# Side-chain chemistry at a minibinder interface with lactoylglutathione lyase

The chosen site on lactoylglutathione lyase posed a problem of mixed chemistry. Its strands and loops placed proline, methionine and leucine beside acidic and basic side chains, so a binder had to cover nonpolar surface while accommodating nearby charges.

Target sequence: MPDSAVPGSTLPGGPAVPPPTVADRWFRTWPDSSVLDRPRLMARSLIDLADLDDRIVFYERLLGVPADLRMPIPDFGGLELAAVGNLLLIASERPFTPVQRRTAYSLIVPSLAGQLALLERTGTSVLEPVETILPGSRARVRYPDGLLAELVEHRPRPGERPDPRPGTAVPEPVATGVRLLPRCAVPAERFADAVRFYETALEAEAETGVLPGRPDGGAGPVLVGNLLLVAHDGPAEPVSFALLAPSAEKVAALAGTGRHSGRTVSGRTLMPLASGVSAEVWEGFPDPAAAAGRRS

Starting minibinder, 79 residues: MSERLRRILRVFIRKMRRVLRGIPPNLAYYMERYLEVLEEGKIDYTHDEIVRLAERLIKYIPRRYWRRLEEVLDEFERA

Folding the sequences together gives this model.
Amino acid sequence: MPDSAVPGSTLPGGPAVPPPTVADRWFRTWPDSSVLDRPRLMARSLIDLADLDDRIVFYERLLGVPADLRMPIPDFGGLELAAVGNLLLIASERPFTPVQRRTAYSLIVPSLAGQLALLERTGTSVLEPVETILPGSRARVRYPDGLLAELVEHRPRPGERPDPRPGTAVPEPVATGVRLLPRCAVPAERFADAVRFYETALEAEAETGVLPGRPDGGAGPVLVGNLLLVAHDGPAEPVSFALLAPSAEKVAALAGTGRHSGRTVSGRTLMPLASGVSAEVWEGFPDPAAAAGRRS
Amino acid sequence: MSERLRRILRVFIRKMRRVLRGIPPNLAYYMERYLEVLEEGKIDYTHDEIVRLAERLIKYIPRRYWRRLEEVLDEFERA
């Protein structure tokens, strides 16, 4: 007889209650990062472990894409990771360290040695040298702009590959037209240098004209890979990431934020989300619901 | 950590390693790493924290191996 586990939807989780039916996501891992053409940049959100499942559902609803990472990290007091789009959720039952709180990005790199060699002449300093982790290796650097990044060479072991089973008990997400991007605000006088640096670090060419219908010159927003660079000379506001969306109203509806709470700063809408973080919302992107021809 | 917790933890680690020897290494290595972290003693875990972390890590192992892992964990939890 094969294992007597109920097919498809249930993991036993101790004597009293089976785990929730997100079992197909309990051990999802990314492919070996050596197959990446370029680094994959992730925004970071540090959360209490008790909130992780709800936060995954929240971001899956907001972005309309399924989580593609769910894995344990036994080190560092016991972390659990999940990823939805370009957001890495880092969950713990224990307090995060100051350096964890200050790290702006996690960057998944094809080769850690290759990435560090690429950065040698950029003014980047190594704060935490290469160390072995499960799975793979990591380092922490300070970029020339002062921001910290965790660099991760992801090397899954056999058996860590995503479960090939079809479908899940979780409904298939519906595309929302909302993209989450890591974002960097840079003073206008340093903007050109920042663009050149991130083109090197992310191995991507800058794209101008990110906002629909606006001719772009000067210091308008620039996209380098999946990083949104914005020129900003005023006081910094705590912003976790950018959302490129059809409208701020669409974001509010998806995020469950029933009231107007956004405020405009230098032509951008800053919006607190029900997840407890604030986002910089950029409007005017296509709405898949309107494009689908659904007539109300 | 208390002397009592250190003693029962040593038993837990030993018994858990015995069970893990019957599991393919590529399915059990997160739990193996956790046992190493506990032995290093650099983090001052409480009894409850150890139980909760182990419970989560067992869920990443195929269900057919859970019985003996859970027996060892239940023994530690009750100790």

All structures and outcomes were computed, and none was confirmed experimentally. Each variant was compared with its parent, the best design up to that point.

## Helix 3 and the preceding loop

In a word, the prediction for R56P was worse, and by a large margin. In binder helix 3, Arg56 had rested against target Leu49 and formed a salt bridge with Glu80. Proline kept no stable contact, the binder shifted, and its Tyr30 lost target Met71. Charge loss and helix distortion could each have contributed.

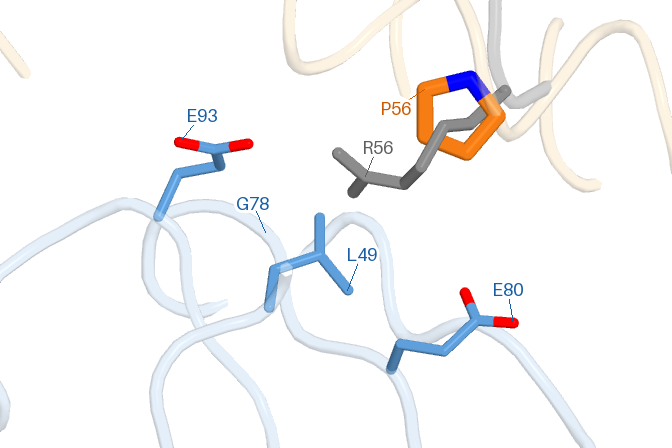
R56P near target Leu49, Gly78, Glu80 and Glu93, with the old side chain gray, the new one orange and target residues blue. These views use one predicted model apiece and draw its polar contacts as dashes; the text follows the consensus of the predictions, so the two can differ.

The D44S+E49A variant brought no predicted gain or loss. Ser44, in a binder loop, acquired a backbone hydrogen bond to target Arg94, whereas Ala49 in helix 3 gave up the salt bridge to that arginine. The binder repositioned, perhaps compensating, and neither mutation was retained.

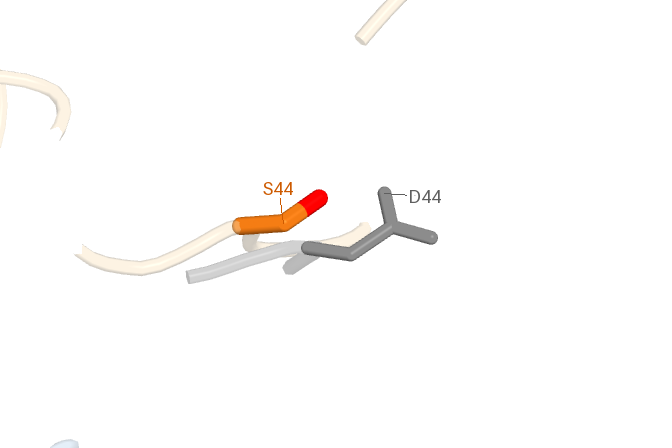
D44S, with no target residue near enough to be drawn.

In this model, R52K+L57P appeared to leave the binder far worse at binding. In helix 3, Arg52 had paired with target Glu93 and Leu57 had lain against Pro72; neither replacement held a contact. Proline may have disrupted the helix, but its effect could not be separated from that of lysine.

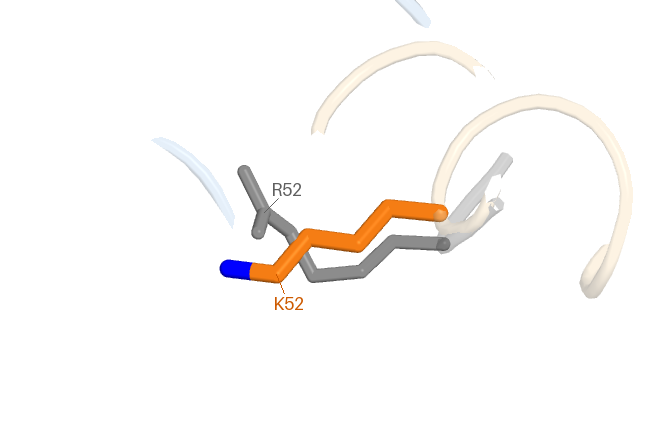
R52K, with the old binder superposed on the new pose and no target residue within drawing range.

## Helix 2 and the start of helix 4

Y29I+R63E was best summarized as a predicted improvement, and it became the parent. In binder helix 2, Tyr29 had contacted target Leu134 and Glu160, hydrogen-bonding to the latter. Ile29 instead lay against Arg157 and Glu160, and binder Glu36 gained a salt bridge to Arg157. Position 63, in helix 4, made no persistent contact with either side chain. Repacking around target Arg157 may have helped, although neither mutation was tested alone.

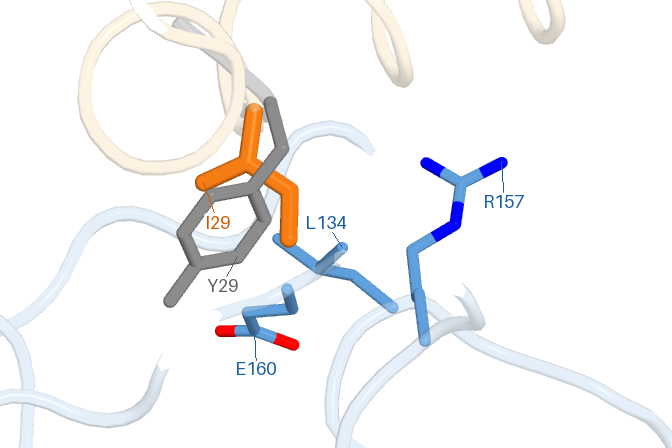
Y29I beside target Leu134, Arg157 and Glu160, with the old binder superposed on the new pose.

The Y30K+K59R variant was dropped, its predicted binding being far worse. Tyr30 of binder helix 2 had covered target Phe27, Met71, Pro72 and Leu134, while Lys59 of helix 3 had no stable partner. The variant could not be placed reliably on the target, plausibly because a charged lysine suited that nonpolar patch poorly.

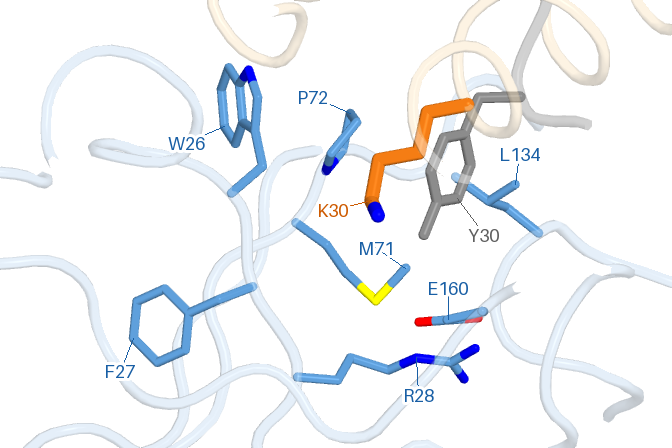
Y30K among target Phe27, Met71, Pro72 and Leu134.

Y34W appeared to weaken modelled binding. Tyrosine and tryptophan at this helix 2 position both touched target Pro74, so the larger ring found no new partner. The contacts did not explain the decline.

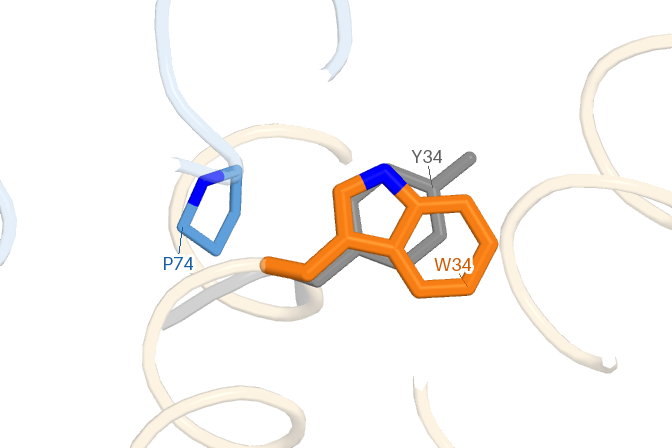
Y34W beside target Pro74.

The computed verdict on R33H was also worse. Arg33 of binder helix 2 had lain against target Pro74 and Leu134 and formed a salt bridge with Asp75. Histidine kept these neighbors but offered Asp75 only a hydrogen bond, and binder Val37 lost contact with that aspartate. A long, positively charged side chain probably suited it better than a shorter, mostly neutral ring.

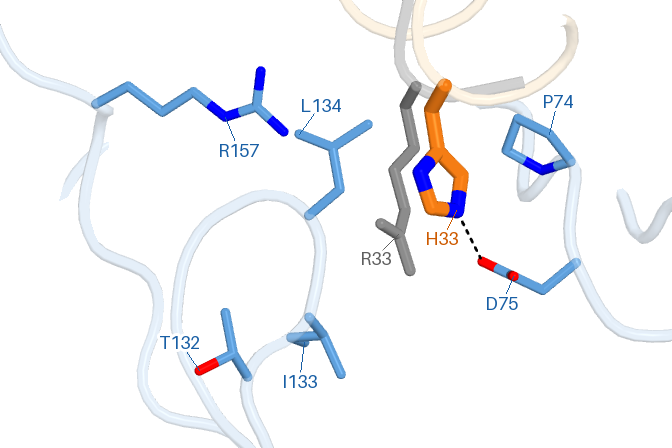
R33H near target Pro74, Asp75 and Leu134.

The P62L variant was rejected for weaker predicted binding. Neither residue at this binder loop position engaged the target consistently, yet the pose moved and binder Val37 met target Pro74. Proline may have served to constrain the loop after helix 3.

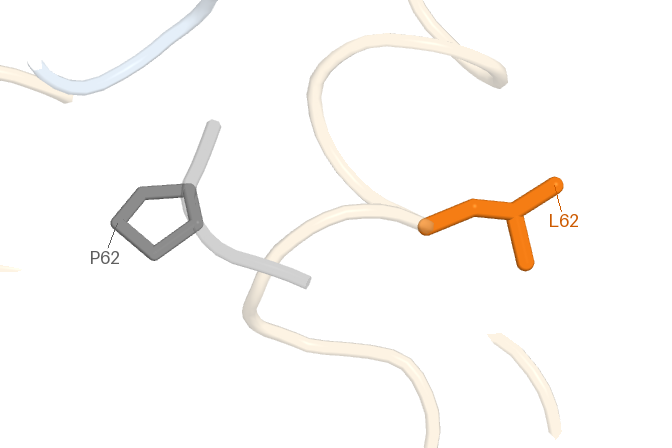
P62L, with the old binder superposed on the new pose and no target residue close enough to show.

In the model, N26Q+L27Q left binding essentially unchanged and was not adopted. In binder helix 2, Asn26 had grazed target Phe27 and Arg161, and Gln26 similarly brushed Gly159, Glu160 and Arg161. Gln27 lost the contact of Leu27 with target Phe27, while binder Arg33 gained a hydrogen bond to the backbone of target Thr132. These exchanges were either minor or mutually offsetting.

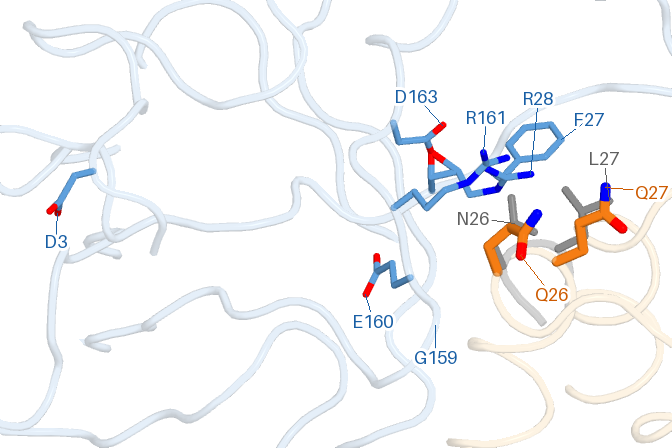
N26Q+L27Q near target Phe27, Gly159, Glu160 and Arg161.

## The surface from target Met71 to Arg94

The prediction for Y30E+E49M amounted to a severe loss. The mutations removed the binder's ring from the patch around target Met71 and its acidic partner for Arg94, and no dependable pose emerged. Since the loss of Glu49 had been tolerated in D44S+E49A, the charge at position 30 was the likelier cause.

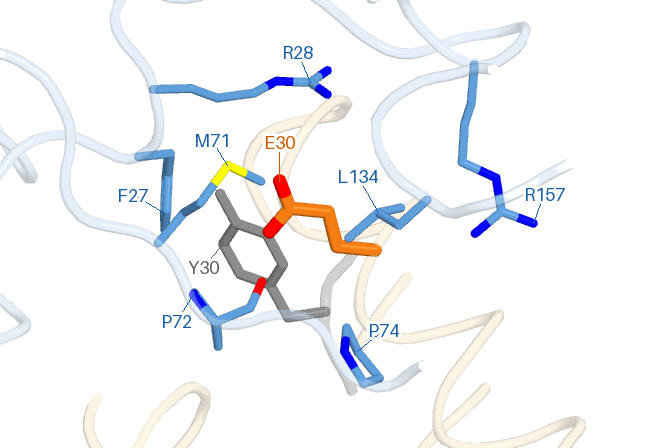
Y30E near target Phe27, Met71, Pro72 and Leu134, with the variant superposed on the earlier design's pose.

The Y30F variant neither gained nor lost predicted binding, so tyrosine stayed. Phenylalanine preserved the contacts with target Met71, Pro72 and Leu134, though not with Phe27. This suggested that the ring mattered more than its hydroxyl.

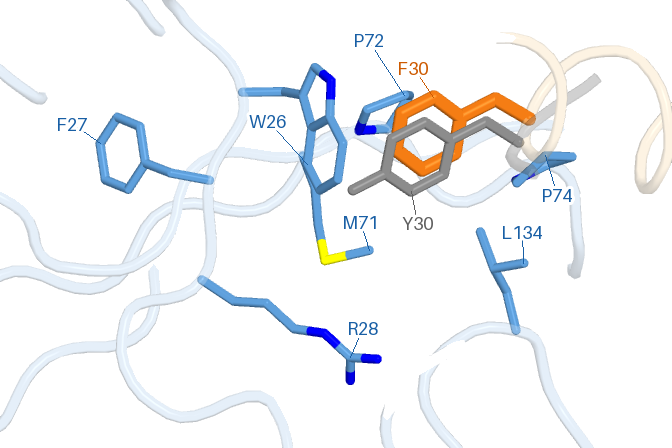
Y30F among target Phe27, Met71, Pro72 and Leu134.

L53Y appeared to make the binder better in the model, and was carried forward. Leu53 of binder helix 3 had touched only target Gly78. Tyrosine extended over Pro74, Gly78 and Leu79 and hydrogen-bonded to the backbone of Ile73 and Leu79. Pairing a broad ring with a hydroxyl able to reach the main chain probably explained the gain, which came despite the loss of the salt bridge between binder Glu36 and target Arg157.

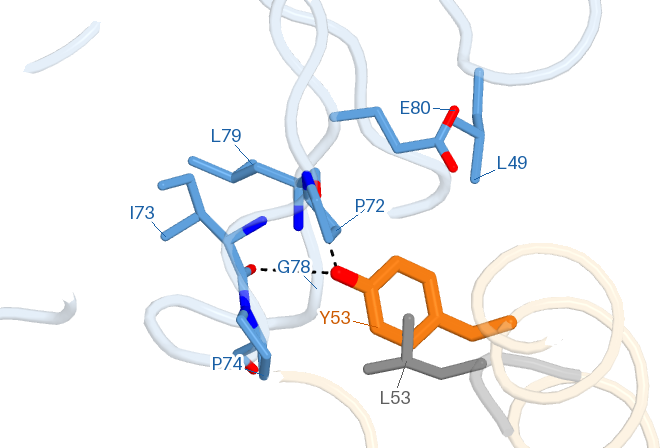
L53Y among target Ile73, Pro74, Gly78 and Leu79.

E49V+K59R could be summed up as neutral in the prediction, and the parent stood. Binder Glu49 had paired with target Arg94 while lying near the like-charged Glu93; valine made nonpolar contact with both. Losing an attraction and a repulsion together may have cost little. At binder position 59, lysine now rested on target Trp26, and arginine did the same.

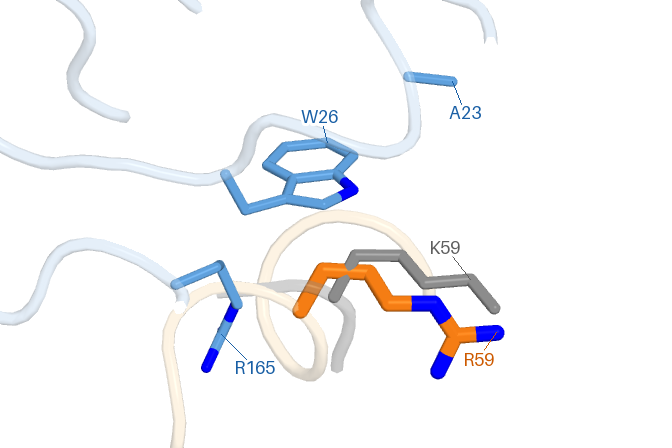
K59R near target Ala23, Trp26 and Arg165.

The Y30E+E49Y variant was discarded, with far weaker predicted binding and no credible pose. Binder Tyr30 had spanned target Arg28, Met71, Pro72, Pro74 and Leu134, and Glu49 had paired with Arg94. Glutamate on the largely nonpolar patch was again the probable cause, although a bulky Tyr49 could have contributed.

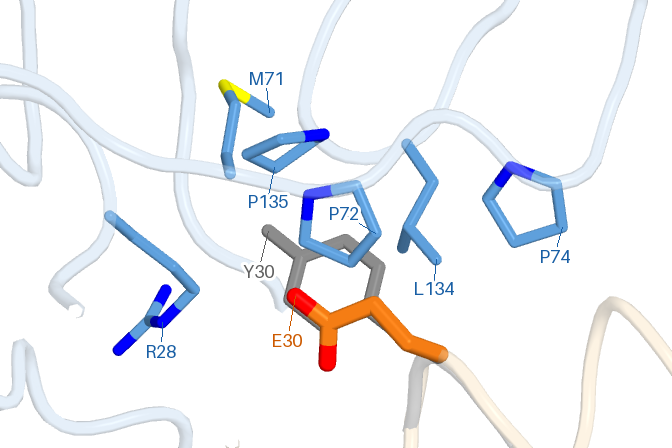
Y30E near target Arg28, Met71, Pro72, Pro74 and Leu134, with the variant superposed on the earlier design's pose.

## Requirements of the site

The best design combined Y29I+R63E with L53Y. It was predicted to bind far better than the starting design, through a confidently modelled interface.

Final sequence: MSERLRRILRVFIRKMRRVLRGIPPNLAIYMERYLEVLEEGKIDYTHDEIVRYAERLIKYIPERYWRRLEEVLDEFERA

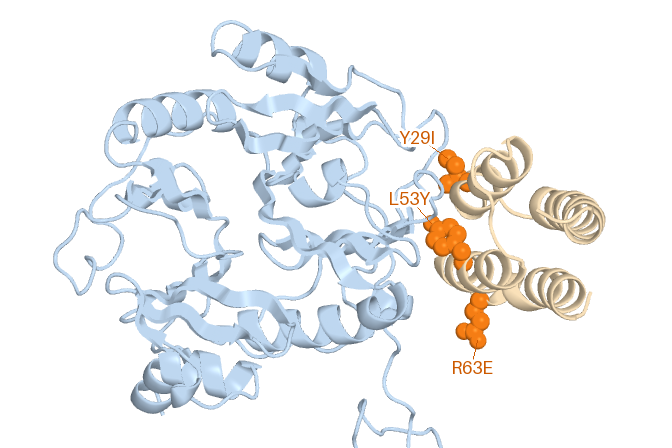
The final complex, with the target pale blue, the binder pale orange and side chains differing from the start as orange spheres.

The predictions favored an aromatic ring at binder position 30 over target Met71, Pro72 and Leu134, tyrosine at 53 to reach the backbone of target Ile73 and Leu79, and arginine at 33 opposite target Asp75. Binder Ile29, beside target Leu134 and Arg157, was favored in combination with Glu63. Helix 3 completed the interface: Arg52 paired with target Glu93, Arg56 with Asp53 and Glu80, Leu57 covered Pro72, and Tyr60, never varied, lay against Trp26, Met71 and Pro72.

Binder positions 26, 27, 44, 49 and 59 tolerated some paired changes without predicted benefit. The predictions disfavored proline within helix 3, histidine at 33, tryptophan at 34 and leucine in place of Pro62. Charge at position 30 was never tested alone, but every variant carrying it lost a reliable predicted pose.